# Edits to a minibinder against a DUF7683 domain

A phenylalanine on one of the target's strands lay at the heart of this binding site, with a tyrosine beside it and acidic side chains close by. The target was a DUF7683 domain-containing protein from Gammaproteobacteria, possibly represented by a single domain, and the binder was a 73-residue minibinder. All structures and outcomes here were computed by structure prediction, and real binding may differ.

Target sequence: MTHVIYAFDRSTEALIFEVPISAENIEQLRVIMKWNDAEDELYGYDLDFQQLAQLETLTGKYFYDPQYDYQLASYGN

Starting binder: RSKLEEFLEEFRDYFSERTRKQLEEAVRNNEPYIGRLIDPNGKRLLVRYEREDNVGFIELLRGGKTERYVIDQ

Co-folded model of the target and the binder:
């Protein structure tokens, strides 16, 4: 299962960048997203400011910009 | 009809006008693209266009499933 944060420009809806979430962080990702069931991990989620702040701490990368909408994508191969 | 037009007609309710035009432009220019869609149930998913081995395809990325449509040969 792959997890990636995608940043889209609010005005253009264009993808600007992505932030992969490494597998070592999956347990904390589940806490941030408040996932209780395996099926919860199968959806895409809009991310709010609190979740983004927690994800910045988790990844050690500071990417927040109010010009962007952020979405967590979860998919498998 | 082209494969792209068939795809866009089948999923027309998933696309905003802007996303539809962006995907069409990306396919026309053979450029990678990732966009946001919303299905009829209000669930988010992603659409991805890319080329692999000189074949262009669109993928719908949702809920542990990847649906692939070959649109460019």

At the start, the binder's I34, R36 and L46 covered the target's Y6, F8 and L15. Binder R36 and R44 formed salt bridges with target aspartates, the second helix lay against target S11 to E13, and binder G63 made a backbone hydrogen bond with target L42. Each variant was made from the working design, the best so far, and compared with it.

## S16Q

After S16Q, the binder likely bound more loosely, so the edit was dropped. S16 sat in a binder loop and only grazed target E13. With glutamine, the model could not place the binder with confidence. So faint a contact explains little, though a small serine may have suited the loop's shape better.

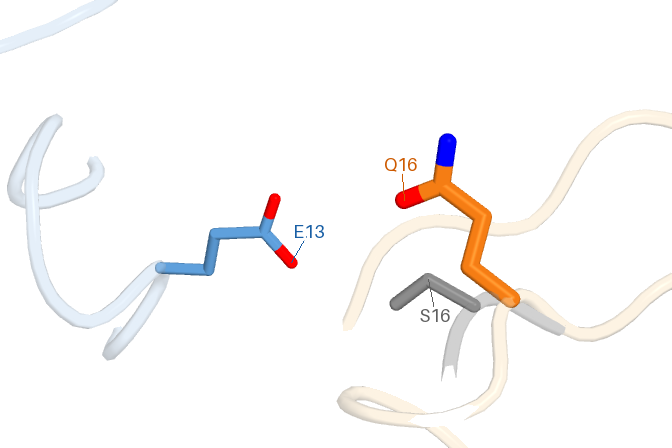
S16Q near target E13, with the old side chain in gray, the new one in orange and target residues in blue. Dashes in these pictures mark polar contacts in a single prediction; the text counts only contacts that most of the models share.

## R44K

The predicted outcome of R44K was a large improvement, and this variant became the working design. On the binder's second strand, R44 had rested against target D46 and Q71, forming a salt bridge with D46. Lysine kept that bridge, left Q71, and settled against target G44 with a new backbone-to-backbone hydrogen bond. Its slimmer tip may have let the main chains approach while preserving the charge pair. Elsewhere, binder R18 gained a salt bridge with target E13, as binder T19 lost its hydrogen bond to that residue.

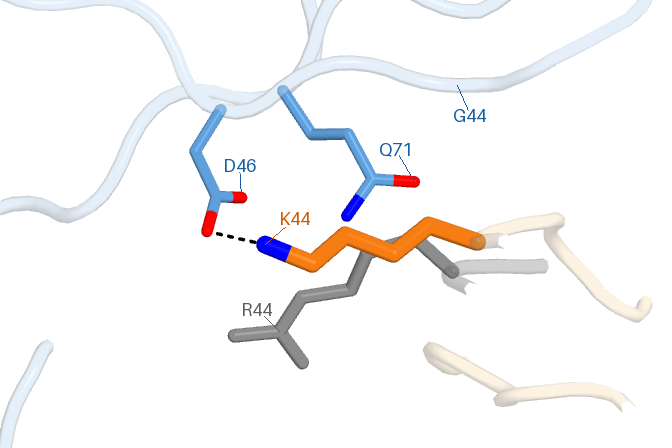
R44K with target G44, D46 and Q71.

## G63F

The G63F variant showed reduced predicted binding and was set aside. In the working design, the loop residue G63 made backbone hydrogen bonds with both target L42 and S74. Phenylalanine kept the L42 bond and touched target Y43, but lost S74. Binder G64 gained a backbone bond with target G76, evidently too little to compensate. Glycine's flexibility and lack of a side chain probably let the loop reach both partners.

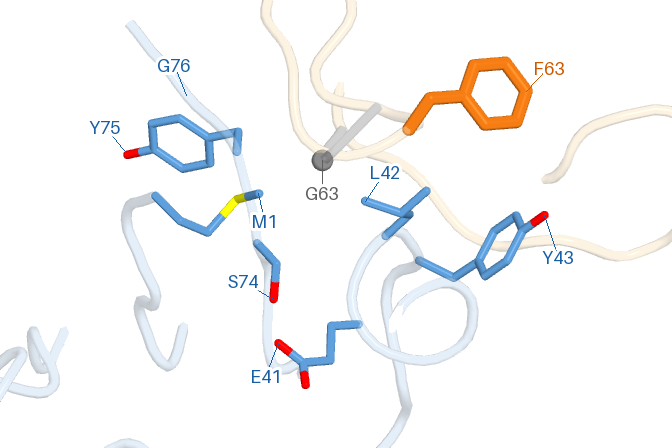
G63F among target residues including L42, Y43, S74 and G76.

## T66D

Modelled binding improved after T66D, and the edit joined the working design. T66, in the same binder loop, had hydrogen-bonded to the backbone of target G76 and N77 and leaned on N77. Aspartate held no lasting contact with the target, while binder G64 gained a backbone bond with G76. Releasing the threonine may have let the loop settle better, but that G64 bond had also appeared with G63F, so the contacts only partly explain the gain.

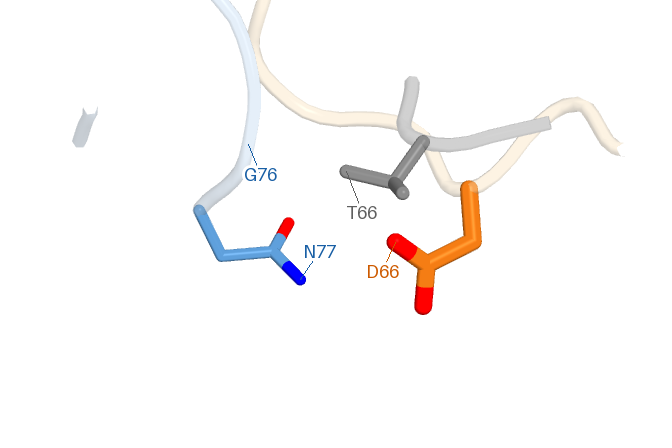
T66D beside target G76 and N77.

## K43R

After K43R, the binder likely bound as before, and lysine stayed. This second-strand residue lay against target Y43. Arginine did the same and added a hydrogen bond to it, while binder R18 lost one to the backbone of target T12. Either long, basic side chain seemed able to cover the tyrosine.

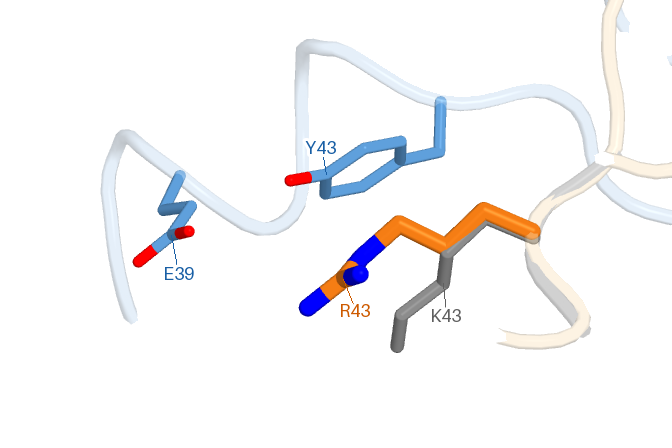
K43R with target E39 and Y43.

## R36Y

The computed outcome of R36Y was a large loss, and the edit was discarded. From the binder's first strand, R36 had lain across target F8 and Q71 and formed a salt bridge with D69. The tyrosine variant had no reliable modelled placement, so its contacts could not be read. Arginine probably suited this spot because it combined a long stem for packing with a positive tip for the aspartate, which a rigid, neutral ring cannot do.

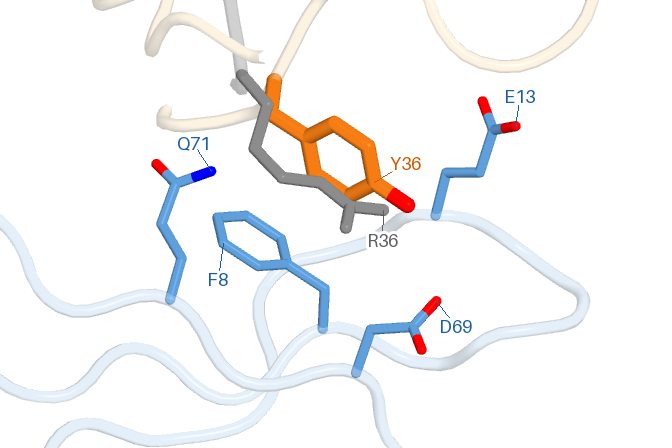
R36Y with target F8, E13, D69 and Q71.

## K65N

The K65N variant showed essentially unchanged predicted binding and was not adopted. Both lysine and asparagine at this binder loop position merely brushed target G76 and N77. Binder D66 picked up a hydrogen bond to N77 without evident benefit. The positive charge therefore appeared dispensable when another polar residue replaced it.

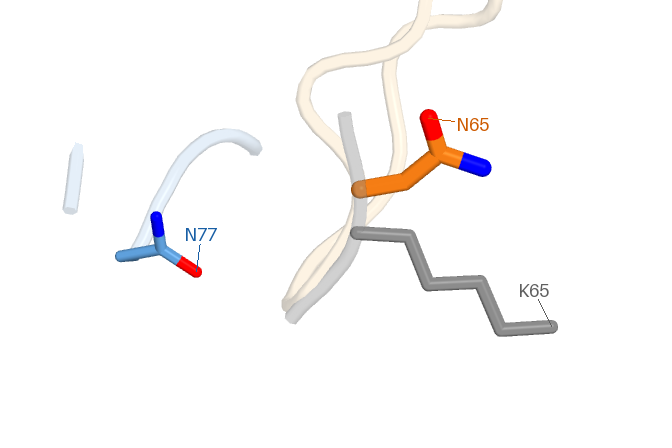
K65N near target N77.

## L46F

Predicted binding improved after L46F, which was carried forward alongside R44K and T66D. On the binder's second strand, leucine had contacted target Y6, F8 and A73. Phenylalanine kept these and reached Q71 and L72 too, suggesting that its broad ring filled the aromatic patch more completely. Binder R48 also gained a hydrogen bond to target Y75. In exchange, binder R18 lost its contacts with target T12, and binder K44 stopped packing against target D46, although their salt bridge remained.

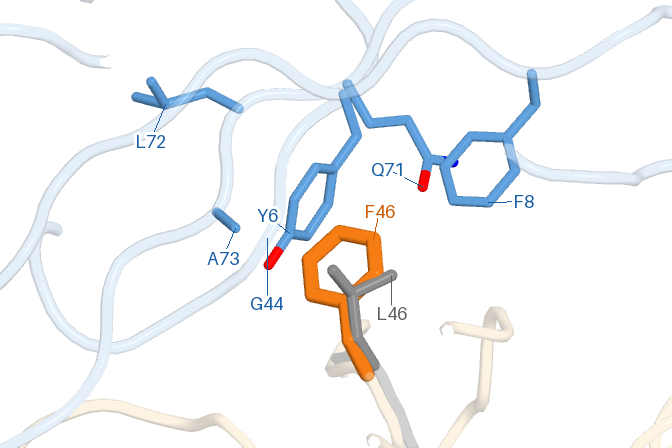
L46F against target Y6, F8, G44, Q71, L72 and A73.

## L61Y

After L61Y, the binder likely bound much more loosely, and leucine was retained. L61, on the binder's third strand, rested against target Y75, as did the new tyrosine. The losses lay nearby, in the hydrogen bonds from binder R48 to Y75 and from binder G63 to target S74. New contacts from binder K44 to target D46 and binder D66 to target G76 did not make up for them. The larger ring may have disturbed the fit around Y75.

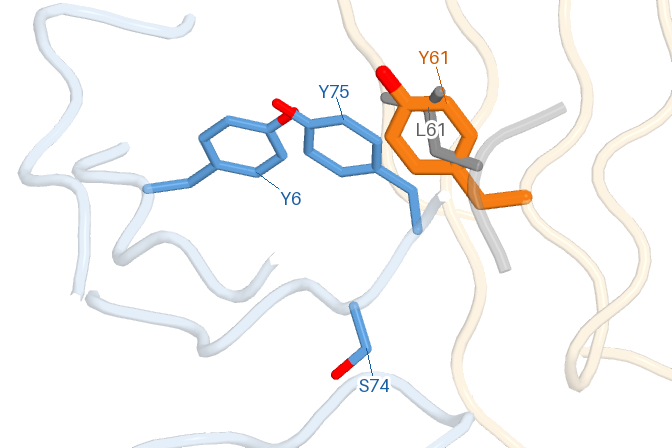
L61Y with target Y6, S74 and Y75.

## Q22L

The expected outcome of Q22L was no real change, so the working design kept glutamine. Q22, on the binder's second helix, had hydrogen-bonded to the backbone of target T12. Leucine, whose side chain cannot form such a bond, only skimmed T12 and E13. That hydrogen bond apparently contributed little.

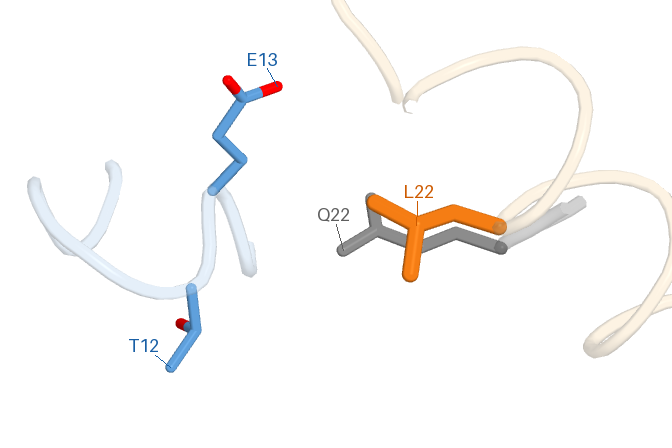
Q22L beside target T12 and E13.

## K65L

The K65L variant showed reduced binding in the model and was dropped. Where the binder's lysine had lightly touched target G76 and N77, leucine lay against target L42. Since asparagine had been tolerated, lost charge was an unlikely cause. A hydrophobic side chain may instead have drawn the loop toward L42 in a less favorable arrangement.

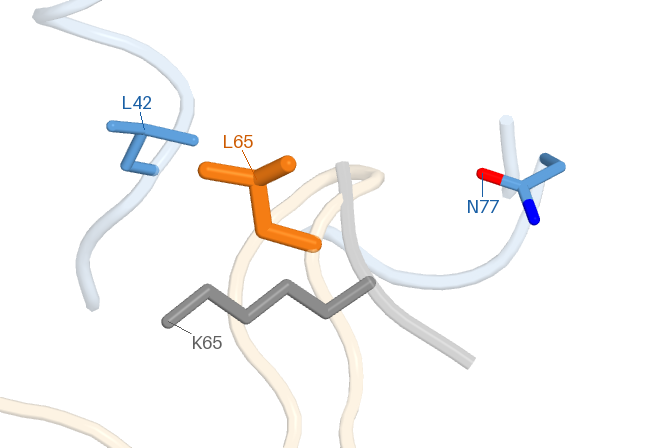
K65L with target L42 and N77.

## L61D

Computed binding deteriorated sharply after L61D, and the edit was rejected. Aspartate still touched target Y75, but, as with tyrosine, the bonds from binder R48 to Y75 and binder G63 to target S74 disappeared. R48 bonded to target Y6 instead, binder F46 lost target L72, and binder K44 regained packing on target D46. A short, charged group was probably a poor substitute for leucine's nonpolar surface against the ring.

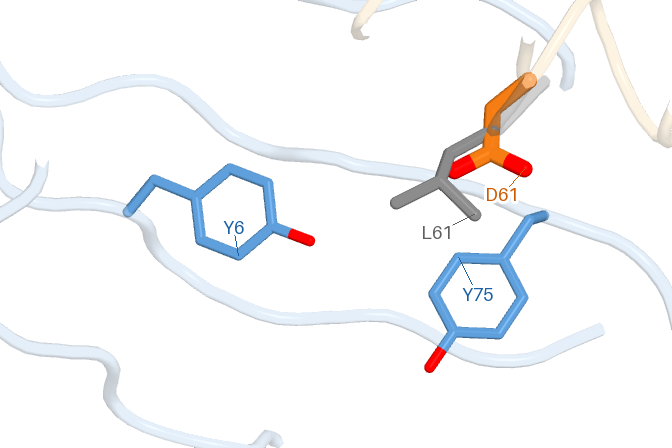
L61D with target Y6 and Y75.

## R48Y

After R48Y, the binder likely bound far more loosely, so arginine stayed. R48 had reached from the binder's second strand to hydrogen-bond with target Y75, whereas tyrosine made no persistent contact. Binder D66 gained a bond to the backbone of target G76, which did not rescue the variant. Arginine's reach and flexibility seemed important for engaging Y75.

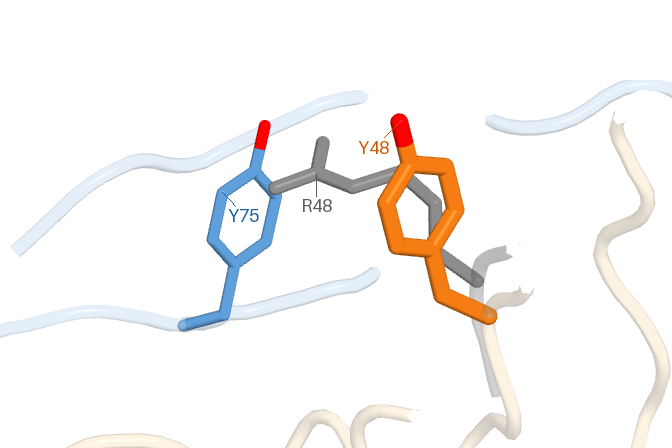
R48Y near target Y75.

## K44F

The predicted outcome of K44F was a loss, and lysine remained in the working design. Phenylalanine preserved the backbone bond with target G44 and spread over G44, Y45 and D46, but could not form the salt bridge with D46. Binder F46 also lost contact with target L72. Read together with R44K, this suggested that the position did best with both the backbone bond and a positive charge.

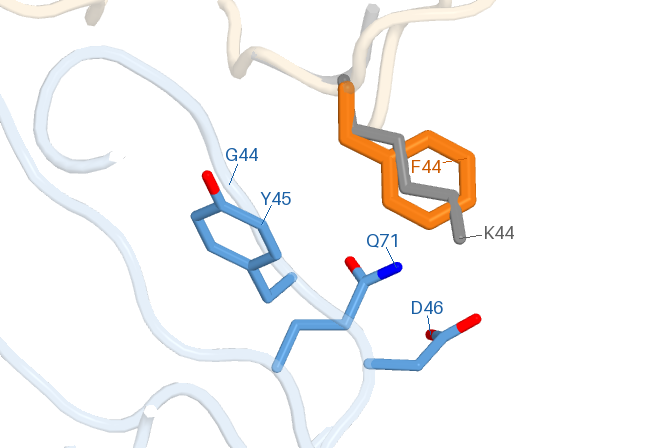
K44F with target G44, Y45, D46 and Q71.

## L61I

The L61I variant showed reduced predicted binding and was not kept. Isoleucine still lay against target Y75, and binder R18 regained its bond to the backbone of target T12, but the bond from binder R48 to Y75 vanished again. Branching closer to the backbone may have been enough to alter the local fit. Binder G63 kept its bond to target S74 this time, perhaps explaining why the loss was smaller than with tyrosine or aspartate.

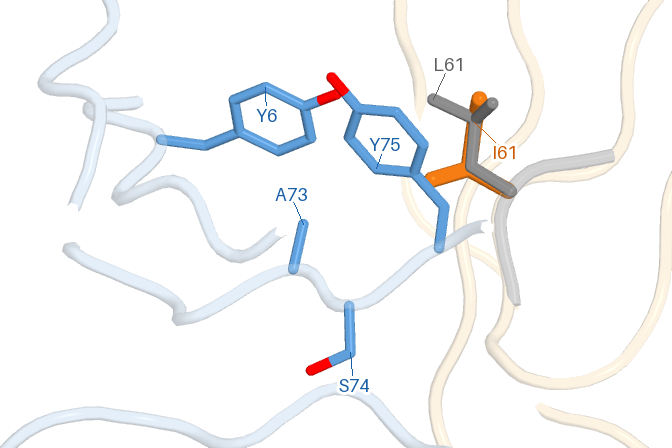
L61I with target Y6, A73, S74 and Y75.

## G63Y

Modelled binding deteriorated greatly after G63Y, and glycine was retained. Tyrosine contacted target M1, E41, L42 and S74, and binder K44 again packed against target D46. The loop, however, kept only its backbone bond with S74 and lost the one with L42. Phenylalanine had sacrificed the opposite bond, so neither ring seemed compatible with holding both.

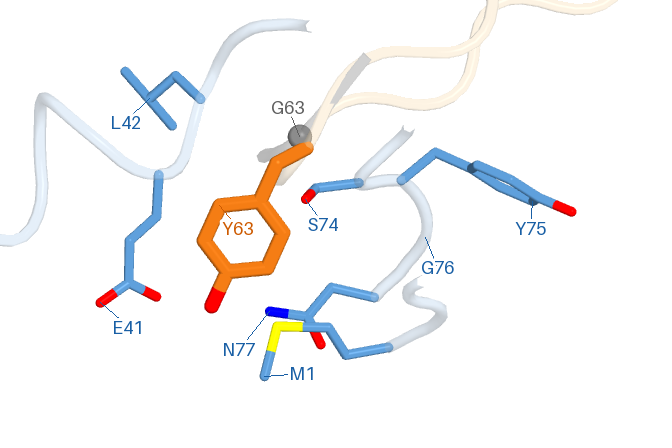
G63Y among target residues including M1, E41, L42 and S74.

## The final design

The best design overall carried R44K+T66D+L46F. It was predicted to bind far better than the starting binder, and its interface was modelled with confidence.

Final binder: RSKLEEFLEEFRDYFSERTRKQLEEAVRNNEPYIGRLIDPNGKKLFVRYEREDNVGFIELLRGGKDERYVIDQ

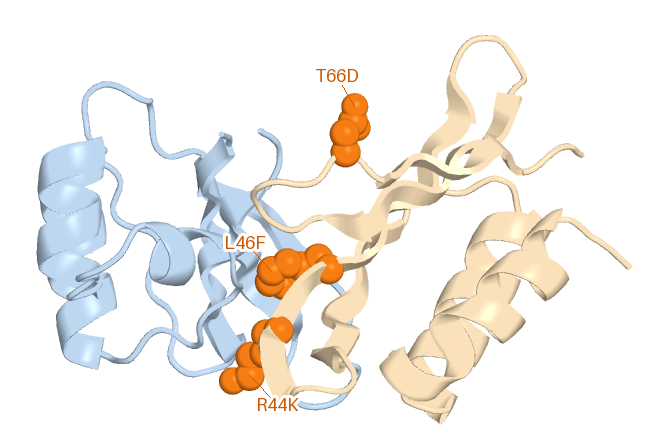
The whole final complex, with the target in pale blue, the binder in pale orange and the side chains that differ from the start as orange spheres.

## What this target wants from a binder

The predictions favored a hydrophobic center flanked by positive charges. At binder position 46, phenylalanine suited the patch around target Y6 and F8 better than leucine, with the untested I34 packing alongside. Arginine at 36 paired with target D69, and lysine at 44 paired with target D46 while its backbone bonded to target G44. Aromatic replacements at 36 and 44 were disfavored.

Around target Y75, the predictions favored arginine at binder position 48 and leucine at 61, where even isoleucine fell short. In the following loop, they favored glycine at 63 for backbone bonds to target L42 and S74, a polar residue at 65, and aspartate over threonine at 66. Serine was preferred to glutamine at 16, while positions 22 and 43 tolerated the replacements tried.

The changes to avoid, by these predictions, were bulky rings at 63, leucine at 65, and edits that gave up a salt bridge at 36 or 44 or the hydrogen bond from R48 to target Y75. Extra side-chain packing did not compensate when those interactions or the loop's backbone bonds were lost.